The target is an HPt domain-containing protein from Arthrobacter, possibly represented here by a single domain.

Target sequence: MTTLDPQSTRGNRAEPEQDKNLAATACDAVFHPDALLDLADQLQCTTIPRRYALTFLEMLQARVERILATISNNDTEDAMDAVLSLKVNAHMVGARSLEKTCNGLEQSLLHGDMRGAARNAVALPCNIDTLRTAMSDFLFGTFGDRTTADN

Starting minibinder: SLLEDLLSYFAIFSVEFRRNPGNKKLLLRVFKRDLEELAEREEEEEVDEEVIEEIRRMIRSFLEAGEEYARQ

Structure prediction before any mutation:
């Protein structure tokens, strides 16, 4: 979870507990609402995390397009900035599958493997279609049913 | 509105700065980039230069506070 720091991810692929749980926790759950619920608990309101998540959805397509464009142009530094931005925001909203894809992109870019980055990026359009549906259902359903001042 | 979006962004990243101080440099890098991206979203509302300058002042103030916190 704290793998947002590239230098500290050495050996994460070899972590035994994650490997042992591959069949059980290779959960590629597109969206984990607990992330937003935890933020709401910390902030003592649902309005701010809901607004943040809605903004995330609004920017999602453009962020994916930027990643694809910078990789296609072989602009490694700009590609890394775009990938890290999407990774951190995906982490905040609980988009676990998207965050995992961004981790793979980040690793390819760190190794100078632009072909690997391009291959991993192919999954992004599919990732965001599924994610948008799951997040919208949560944001306009359970999370949006509050009628208190924290709306 | 852009201002409401930015304020929500500040609040969320402030929580994460507190919860994950080991990633401070990454979070600052992403925060700066994202605020610039949010400020460039003109399609939702007309944003004049005065609003943009106020947003830049808020960003600078937040980043200075975060750097001072990190030194303690």
């Amino acid at each position: 979870m704290t793998t947002l720091d590239p230098q500290s991810t050495r050996g994460n692929r070899a972590e035994p507990e994650q490997d042992k749980n591959l069949a059980a926790t290779a959960c590629d759950a597109v969206f984990h609402p607990d992330a937003l619920l935890d933020l709401a608990d910390q902030l003592q309101c649902t309005t701010i995390p809901r607004r943040y998540a809605l903004t995330f959805l609004e920017m999602l397509q453009a962020r994916v397009e930027r990643i694809l464009a910078t990789i296609s142009n072989n602009d490694t530094e700009d590609a890394m900035d775009a990938v890290l931005s999407l990774k951190v925001n995906a982490h905040m909203v609980g988009a676990r599958s998207l965050e995992k894809t961004c981790n793979g992109l980040e690793q390819s870019l760190l190794h100078g493997d632009m072909r690997g980055a391009a291959r991993n990026a192919v999954a992004l359009p599919c990732n965001i279609d599924t994610l948008r549906t799951a997040m919208s259902d949560f944001l306009f359903g359970t999370f949006g049913d509050r009628t208190t001042a924290d709306n | 509105s852009l201002l409401e979006d930015l304020l929500s962004y500040f609040a969320i990243f402030s929580v994460e700065f507190r919860r994950n101080p080991g990633n401070k440099k990454l979070l600052l890098r992403v925060f700066k980039r994202d605020l610039e991206e949010l400020a460039e979203r003109e399609e939702e509302e007309e944003v004049d230069e005065e609003v943009i300058e106020e947003i830049r002042r808020m960003i600078r103030s937040f980043l200075e506070a975060g750097e001072e916190y990190a030194r303690q």

All structures and effects on binding described here are computed estimates, and none has been tested experimentally.

## Variant 1: D5E

Asp5, in the binder's first helix, forms a salt bridge with the target's Arg51. Lengthening it to glutamate leaves predicted affinity about the same. The bridge disappears and Glu5 sits near the like-charged target Glu58, so this ion pair seems dispensable. The starting design remains the reference, the best design so far.

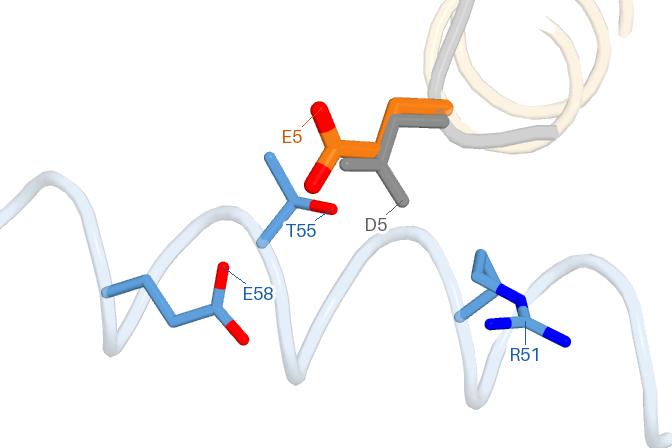
D5E beside target Arg51, Thr55 and Glu58, with the old side chain in gray, the new one in orange and target residues in blue. Only one of the repeated predictions is pictured each time, with dashes for its possible hydrogen bonds; some don't hold up in repeat predictions, and the text doesn't count them.

## Variant 2: V15P

The binder's Val15, also in helix 1, packs against target Leu39, Gln42 and Leu43. With proline here, the design is predicted to bind far worse, and no reliable bound arrangement emerges. Proline lacks the backbone NH needed for helical hydrogen bonding and probably distorts the helix. Valine stays.

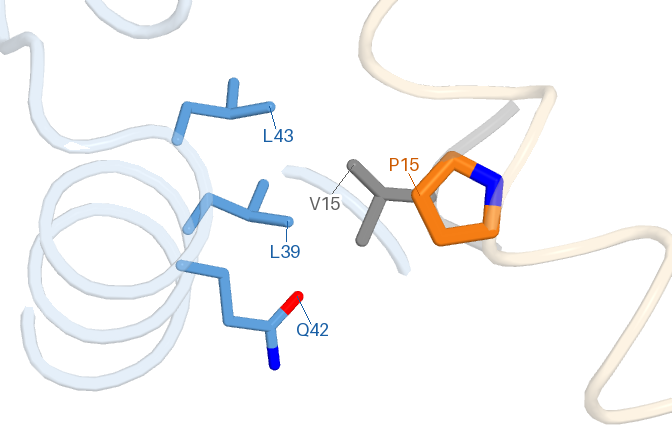
V15P with target Leu39, Gln42 and Leu43.

## Variant 3: A11S

Ala11 on binder helix 1 rests against the target's Ile48. Serine is expected to neither help nor hurt. It keeps that contact, suggesting room for a small polar group, and the reference is unchanged.

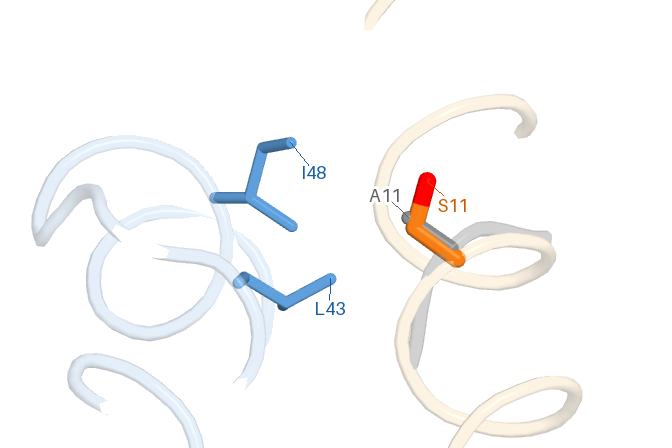
A11S near target Leu43 and Ile48.

## Variant 4: S8E + E44D

The binder's Ser8 lies against target Arg51, while its Glu44, in helix 2, has no stable contact with the target. Together the changes make little difference to predicted affinity, and neither is kept. Glu8 packs on target Ile48 and Arg51 without forming a salt bridge, Asp44 stays uninvolved, and binder Glu37 gains packing on target Arg63. Placing an acid near an arginine does not guarantee an ion pair.

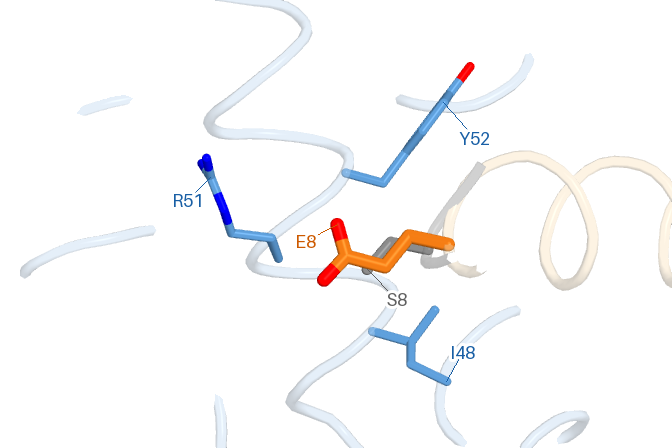
S8E with target Ile48, Arg51 and Tyr52.

## Variant 5: L26Y + L38Q

Both leucines belong to binder helix 2, where Leu26 covers target Leu84 and Val88, and Leu38 meets target Met59. The variant is predicted to bind about as well as the reference and is set aside.

Tyr26 keeps the packing and adds a hydrogen bond to target Lys87, and Gln38 still meets Met59. However, binder Phe13 loses target Met92 and binder Val30 loses target Ser85. These gains and losses may cancel.

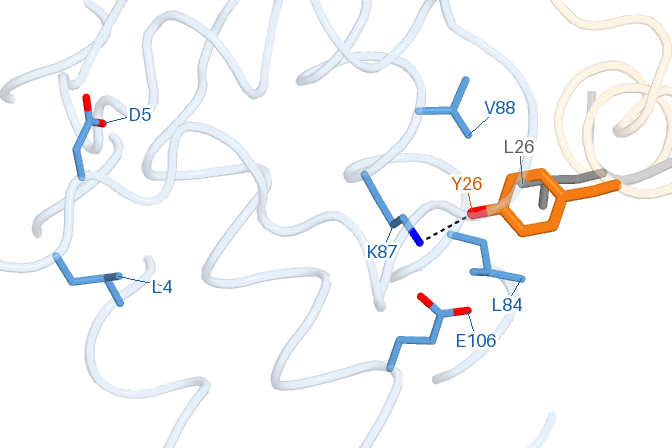
L26Y among target residues including Leu84, Lys87 and Val88.

## Variant 6: N23T

Asn23 sits in the loop between the binder's first two helices and makes no lasting target contact. Predicted affinity holds steady with threonine, which is equally uninvolved. A hydrogen bond appears between binder Glu16 and target His91, without evident benefit, and the change is dropped.

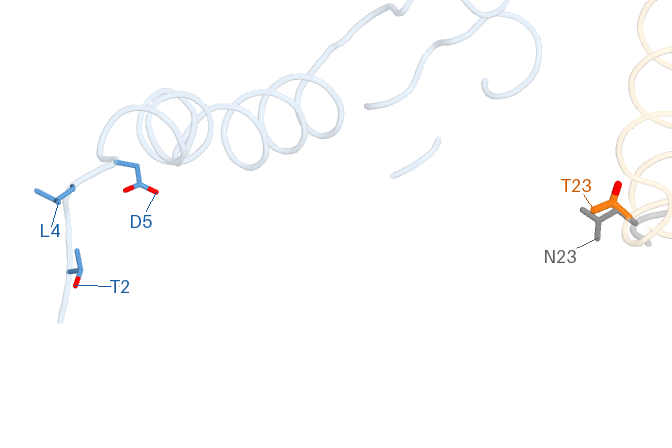
N23T with target Thr2, Leu4 and Asp5.

## Variant 7: L26T

Threonine, smaller and more polar, replaces the binder leucine that packs on target Leu84 and Val88. No appreciable effect on binding is predicted. Thr26 only grazes those residues, so close packing from this position appears optional. The reference keeps leucine.

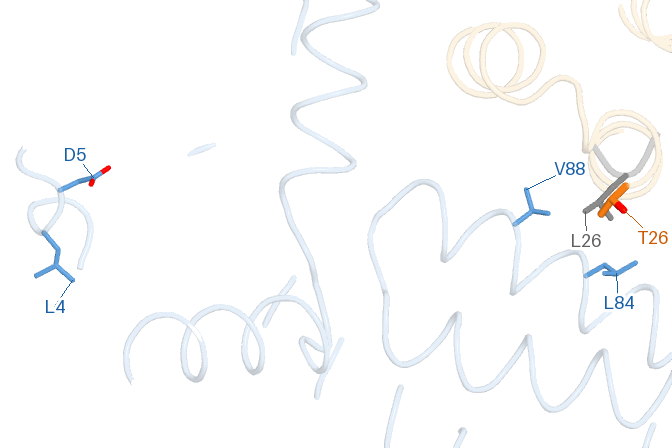
L26T with target Leu4, Asp5, Leu84 and Val88.

## Variant 8: E16S + L26E

The binder's Glu16 packs on target Met92, and its Leu26 on target Leu84 and Val88. This pair of changes is expected to hurt and is not carried forward.

Ser16 still reaches Met92, but Glu26 only brushes Leu84. Binder Ile12 and Phe13 lose target Pro49 and Met92, respectively, while binder Arg19 gains a hydrogen bond to target Gln42 and binder Leu27 reaches Val88. A charge beside a nonpolar patch could be costly, though the two changes cannot be separated.

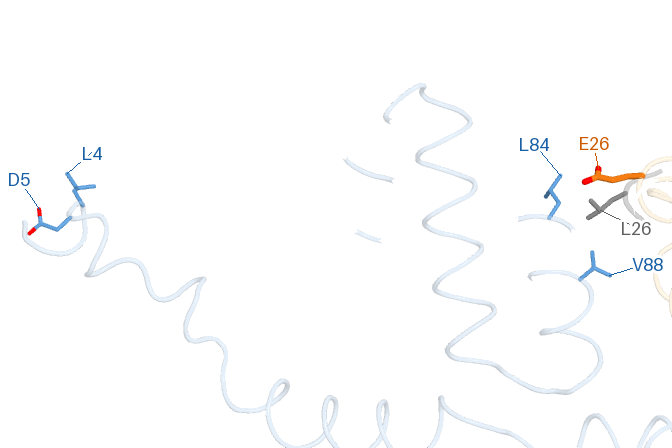
L26E with target Leu4, Asp5, Leu84 and Val88.

## Variant 9: Y9F

Tyr9, in binder helix 1, packs on target Tyr52 and hydrogen-bonds to target Asn89. Removing its hydroxyl is predicted to strengthen binding, and Y9F becomes the reference.

Phe9 packs on both Tyr52 and Thr55 of the target. Binder Asp5 gains packing on Thr55 and binder Ser8 on Tyr52, although binder Asp34 loses its hydrogen bond to target Ser85. The plain ring probably lets the helix settle more snugly and avoids the cost of stripping water from a hydroxyl.

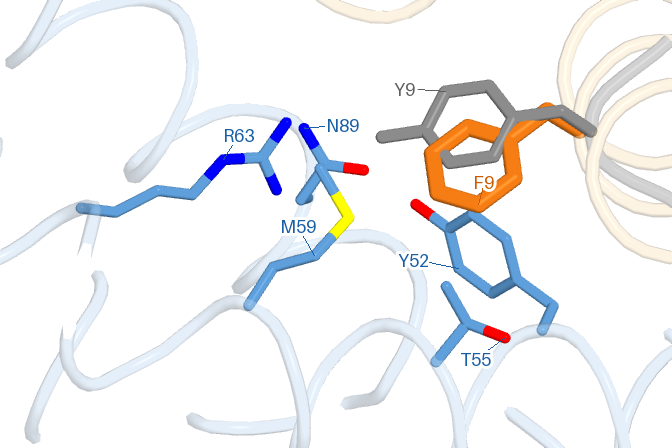
Y9F with target Tyr52, Thr55, Met59, Arg63 and Asn89.

## Variant 10: V15Y + L38I

On the binder, Val15 contacts target Leu39, Gln42 and Leu43, and Leu38 contacts target Met59. Predicted affinity is lower with the two replaced, so the Y9F reference stands.

Ile38 keeps Met59, whereas Tyr15 holds Leu39 and Gln42 but loses Leu43. Binder Ser1 also loses a backbone hydrogen bond to target Arg51, and binder Asp5 comes near the like-charged target Glu58. The large ring may displace helix 1, but a cost from isoleucine cannot be excluded.

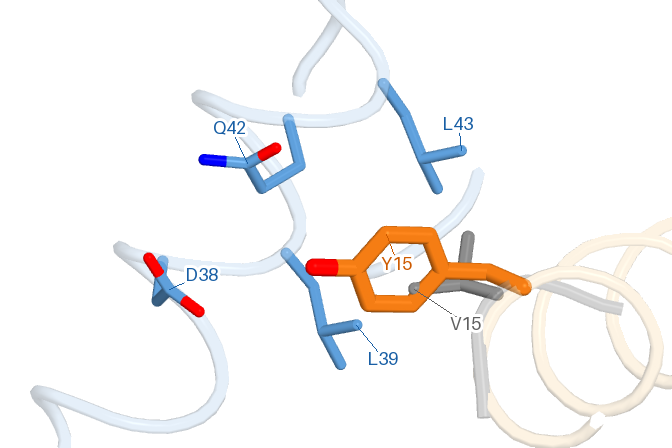
V15Y with target Asp38, Leu39, Gln42 and Leu43.

## Variant 11: F13V + E16Q

Phe13 on binder helix 1 covers target Val88 and Met92, and binder Glu16 also leans on Met92. The variant is predicted to bind far worse and is discarded.

Gln16 maintains its contact, but Val13 has no consistent hold on the target, and binder Ser8 loses target Tyr52. New hydrogen bonds, from binder Arg19 to target Gln42 and binder Asp34 to target Ser85, do not compensate. Lost aromatic packing is a plausible cause, though this pair alone cannot establish it.

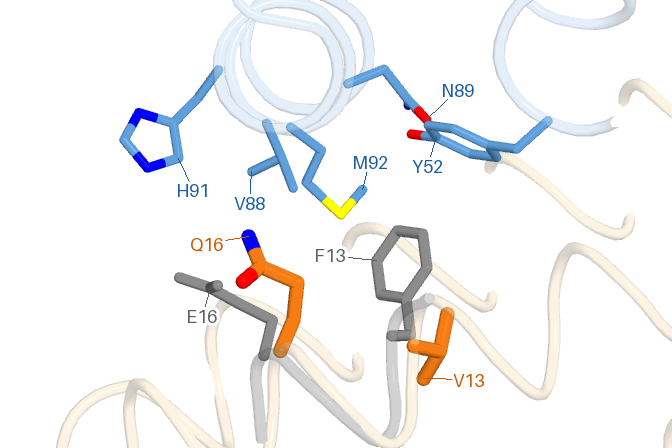
F13V + E16Q with target Tyr52, Val88, Asn89, His91 and Met92.

## Variant 12: L26F

Phenylalanine takes the place of binder Leu26 against target Leu84 and Val88. The change is predicted to weaken binding and is not kept. Phe26 touches the same residues, but binder Val15, Val30 and Glu37 lose packing on target Gln42, Leu84 and Met59, respectively. The binder may shift to accommodate the ring. Size alone is an incomplete explanation, since tyrosine was tolerated alongside L38Q on the earlier reference.

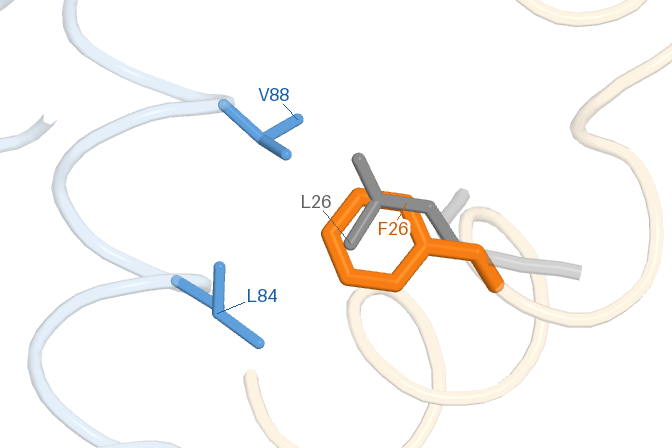
L26F with target Leu84 and Val88.

## Variant 13: D5E + I52Q

In the reference, binder Asp5 forms a salt bridge with target Arg51 and both packs on and hydrogen-bonds to target Thr55. Binder Ile52, in helix 3, has no persistent target contact. Together the changes are expected to help, and both join Y9F in the new reference.

Glu5 retains the Thr55 interactions but loses the bridge and lies near target Glu58. Binder Ser1 loses its backbone hydrogen bond to Arg51, and Gln52 stays off the interface. These contacts do not explain the gain. D5E alone was neutral before Y9F, so the benefit could come from I52Q, the combination or the new background.

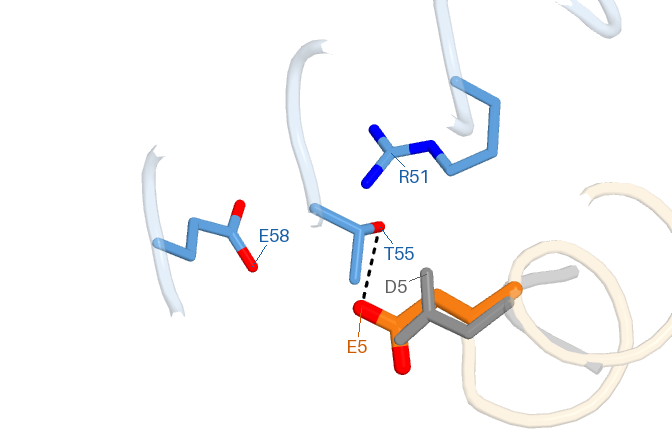
D5E with target Arg51, Thr55 and Glu58.

## Variant 14: A11E

The binder's Ala11 now touches both Leu43 and Ile48 of the target. With glutamate, predicted affinity is essentially unchanged, and alanine is retained. Glu11 keeps Ile48 but loses Leu43. As with serine, the tolerance suggests a rim position, where a polar tip can face water.

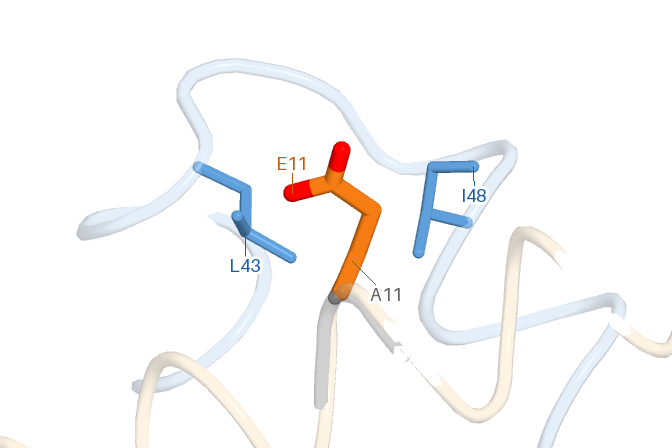
A11E with target Leu43 and Ile48.

## Variant 15: F9Y

This change adds a hydroxyl to binder Phe9, which packs on target Tyr52 and Thr55. Predicted affinity is lower, so phenylalanine stays. Tyr9 keeps Tyr52, loses Thr55 and does not recover its original hydrogen bond to target Asn89. Comparisons in both directions now suggest that this site prefers a nonpolar ring.

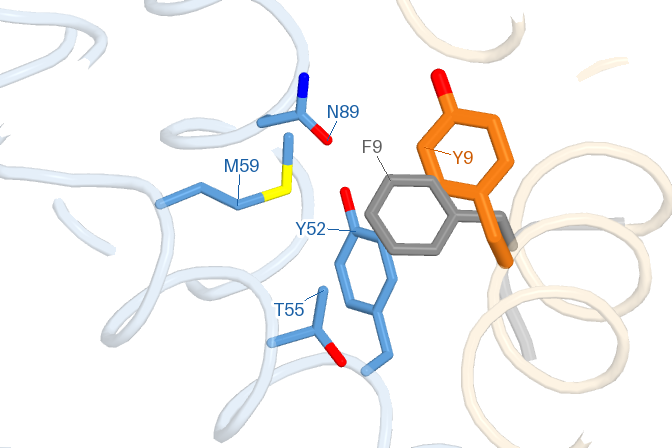
F9Y with target Tyr52, Thr55, Met59 and Asn89.

## Variant 16: R19W + E37L

Arg19, in binder helix 1, skims target Asp38, Leu39 and Gln42. Glu37, in binder helix 2, packs on target Met59 and Arg63 and forms a salt bridge with the latter. Making both hydrophobic is expected to hurt, and the reference stands.

Trp19 packs on the residues arginine skimmed, while Leu37 keeps only Met59. Binder Glu16 gains a hydrogen bond to target His91, and binder Arg29 packs on target Leu84. The lost salt bridge may outweigh these additions, but neither change is tested alone.

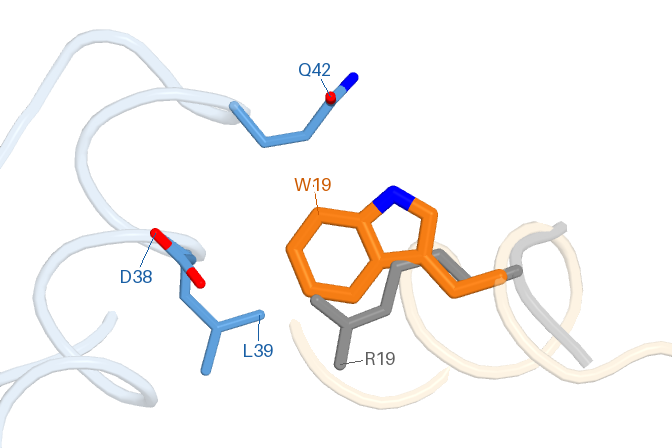
R19W with target Asp38, Leu39 and Gln42.

## Variant 17: S8A

Binder Ser8 packs against target Arg51 and Tyr52. Alanine is predicted to bind about equally well and is not adopted. It preserves both contacts, though binder Val30 loses target Leu84. The serine hydroxyl appears to contribute little.

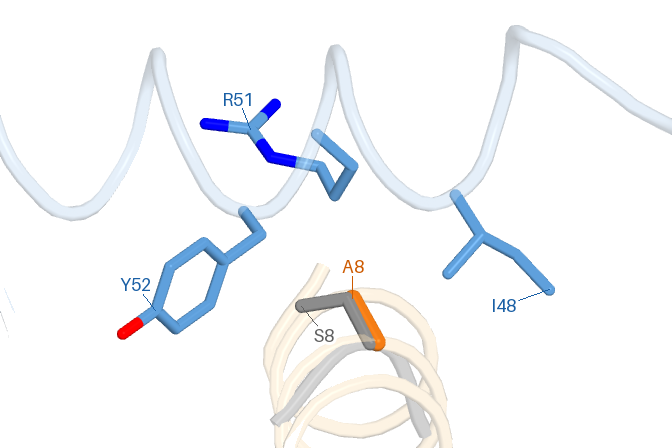
S8A with target Ile48, Arg51 and Tyr52.

## Variant 18: E16Q

This change removes the charge from binder Glu16, which lies against target Met92. Predicted affinity hardly moves, and glutamate remains. Gln16 packs in the same way, so the charge seems unimportant. This also points to F13V as the main source of the large loss in variant 11, although the reference has since changed.

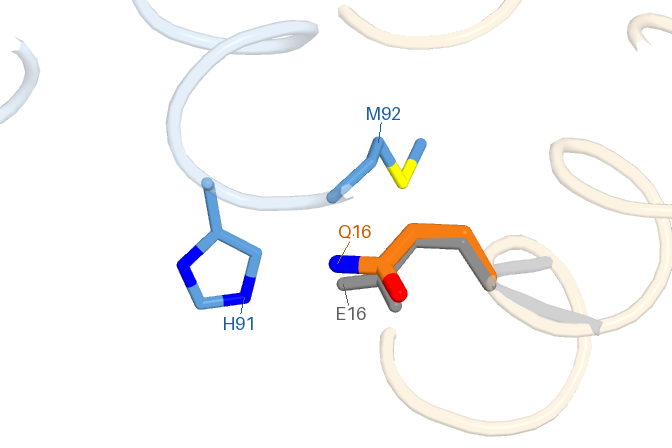
E16Q with target His91 and Met92.

## Variant 19: R19H + D34E

The binder's Arg19 lightly touches target Asp38, Leu39 and Gln42. Its Asp34, in helix 2, forms a salt bridge with target Arg63 and a hydrogen bond with target Asn89. The pair is predicted to weaken binding greatly and is dropped.

His19 hydrogen-bonds to Gln42, Glu34 keeps its partners and adds target Ser85, and binder Glu37 gains a salt bridge with target Arg66. On helix 1, however, binder Glu5 loses its hydrogen bond to target Thr55, Phe9 its packing on Thr55, and Ser8 its packing on target Tyr52. The longer acid may pry that helix away, though R19H could also contribute.

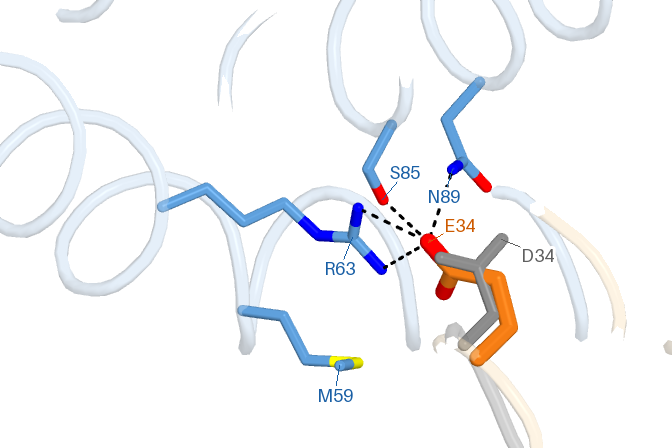
D34E with target Met59, Arg63, Ser85 and Asn89.

## The final design

The best design overall is variant 13, carrying D5E + Y9F + I52Q. It is predicted to bind far better than the starting design, with a confidently modeled interface.

Final sequence: SLLEELLSFFAIFSVEFRRNPGNKKLLLRVFKRDLEELAEREEEEEVDEEVQEEIRRMIRSFLEAGEEYARQ

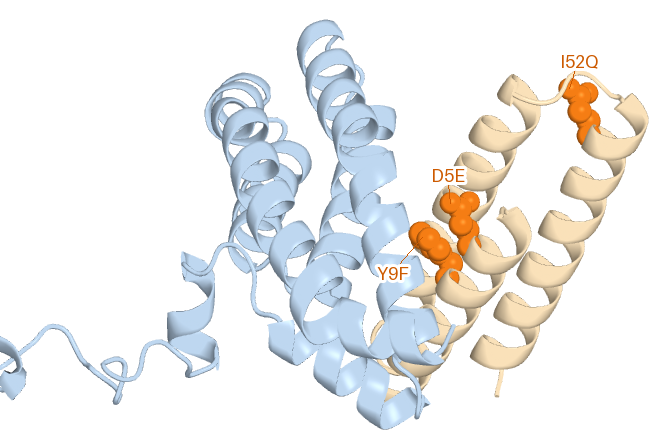
The final complex, with the target in pale blue, the binder in pale orange and side chains that differ from the start as orange spheres.

## What this target wants from a binder

The predictions favor a nonpolar face on binder helix 1. Position 9 prefers phenylalanine to tyrosine against target Tyr52 and Thr55. Position 13 appears to need a large hydrophobic group over target Val88 and Met92, and compact Val15 suits target Leu39, Gln42 and Leu43. Binder Ile12, never varied, spans target Leu39, Ile48, Pro49, Tyr52 and Met92.

On helix 2, the favored design combines packing with complementary charges. Binder Leu26 and Val30 cover target Leu84 and Val88, and binder Leu38 meets target Met59. Binder Asp34 and Glu37 pair with target Arg63, while binder Arg29 and Arg41 pair with target Asp81 and Glu58, respectively. The individual value of these bridges is untested.

Binder positions 8, 11, 16 and 23 tolerate some substitutions, and position 5 can do without its salt bridge. The predictions argue against proline at 15, phenylalanine at 26 and, probably, a small side chain at 13. Tyrosine at 15, glutamate at 26 or 34, leucine at 37 and replacements of Arg19 warrant caution, though each appears only in a disfavored pair. Overall, the predictions favor preserving the close fit of helix 1 over adding hydrogen bonds or salt bridges at its expense.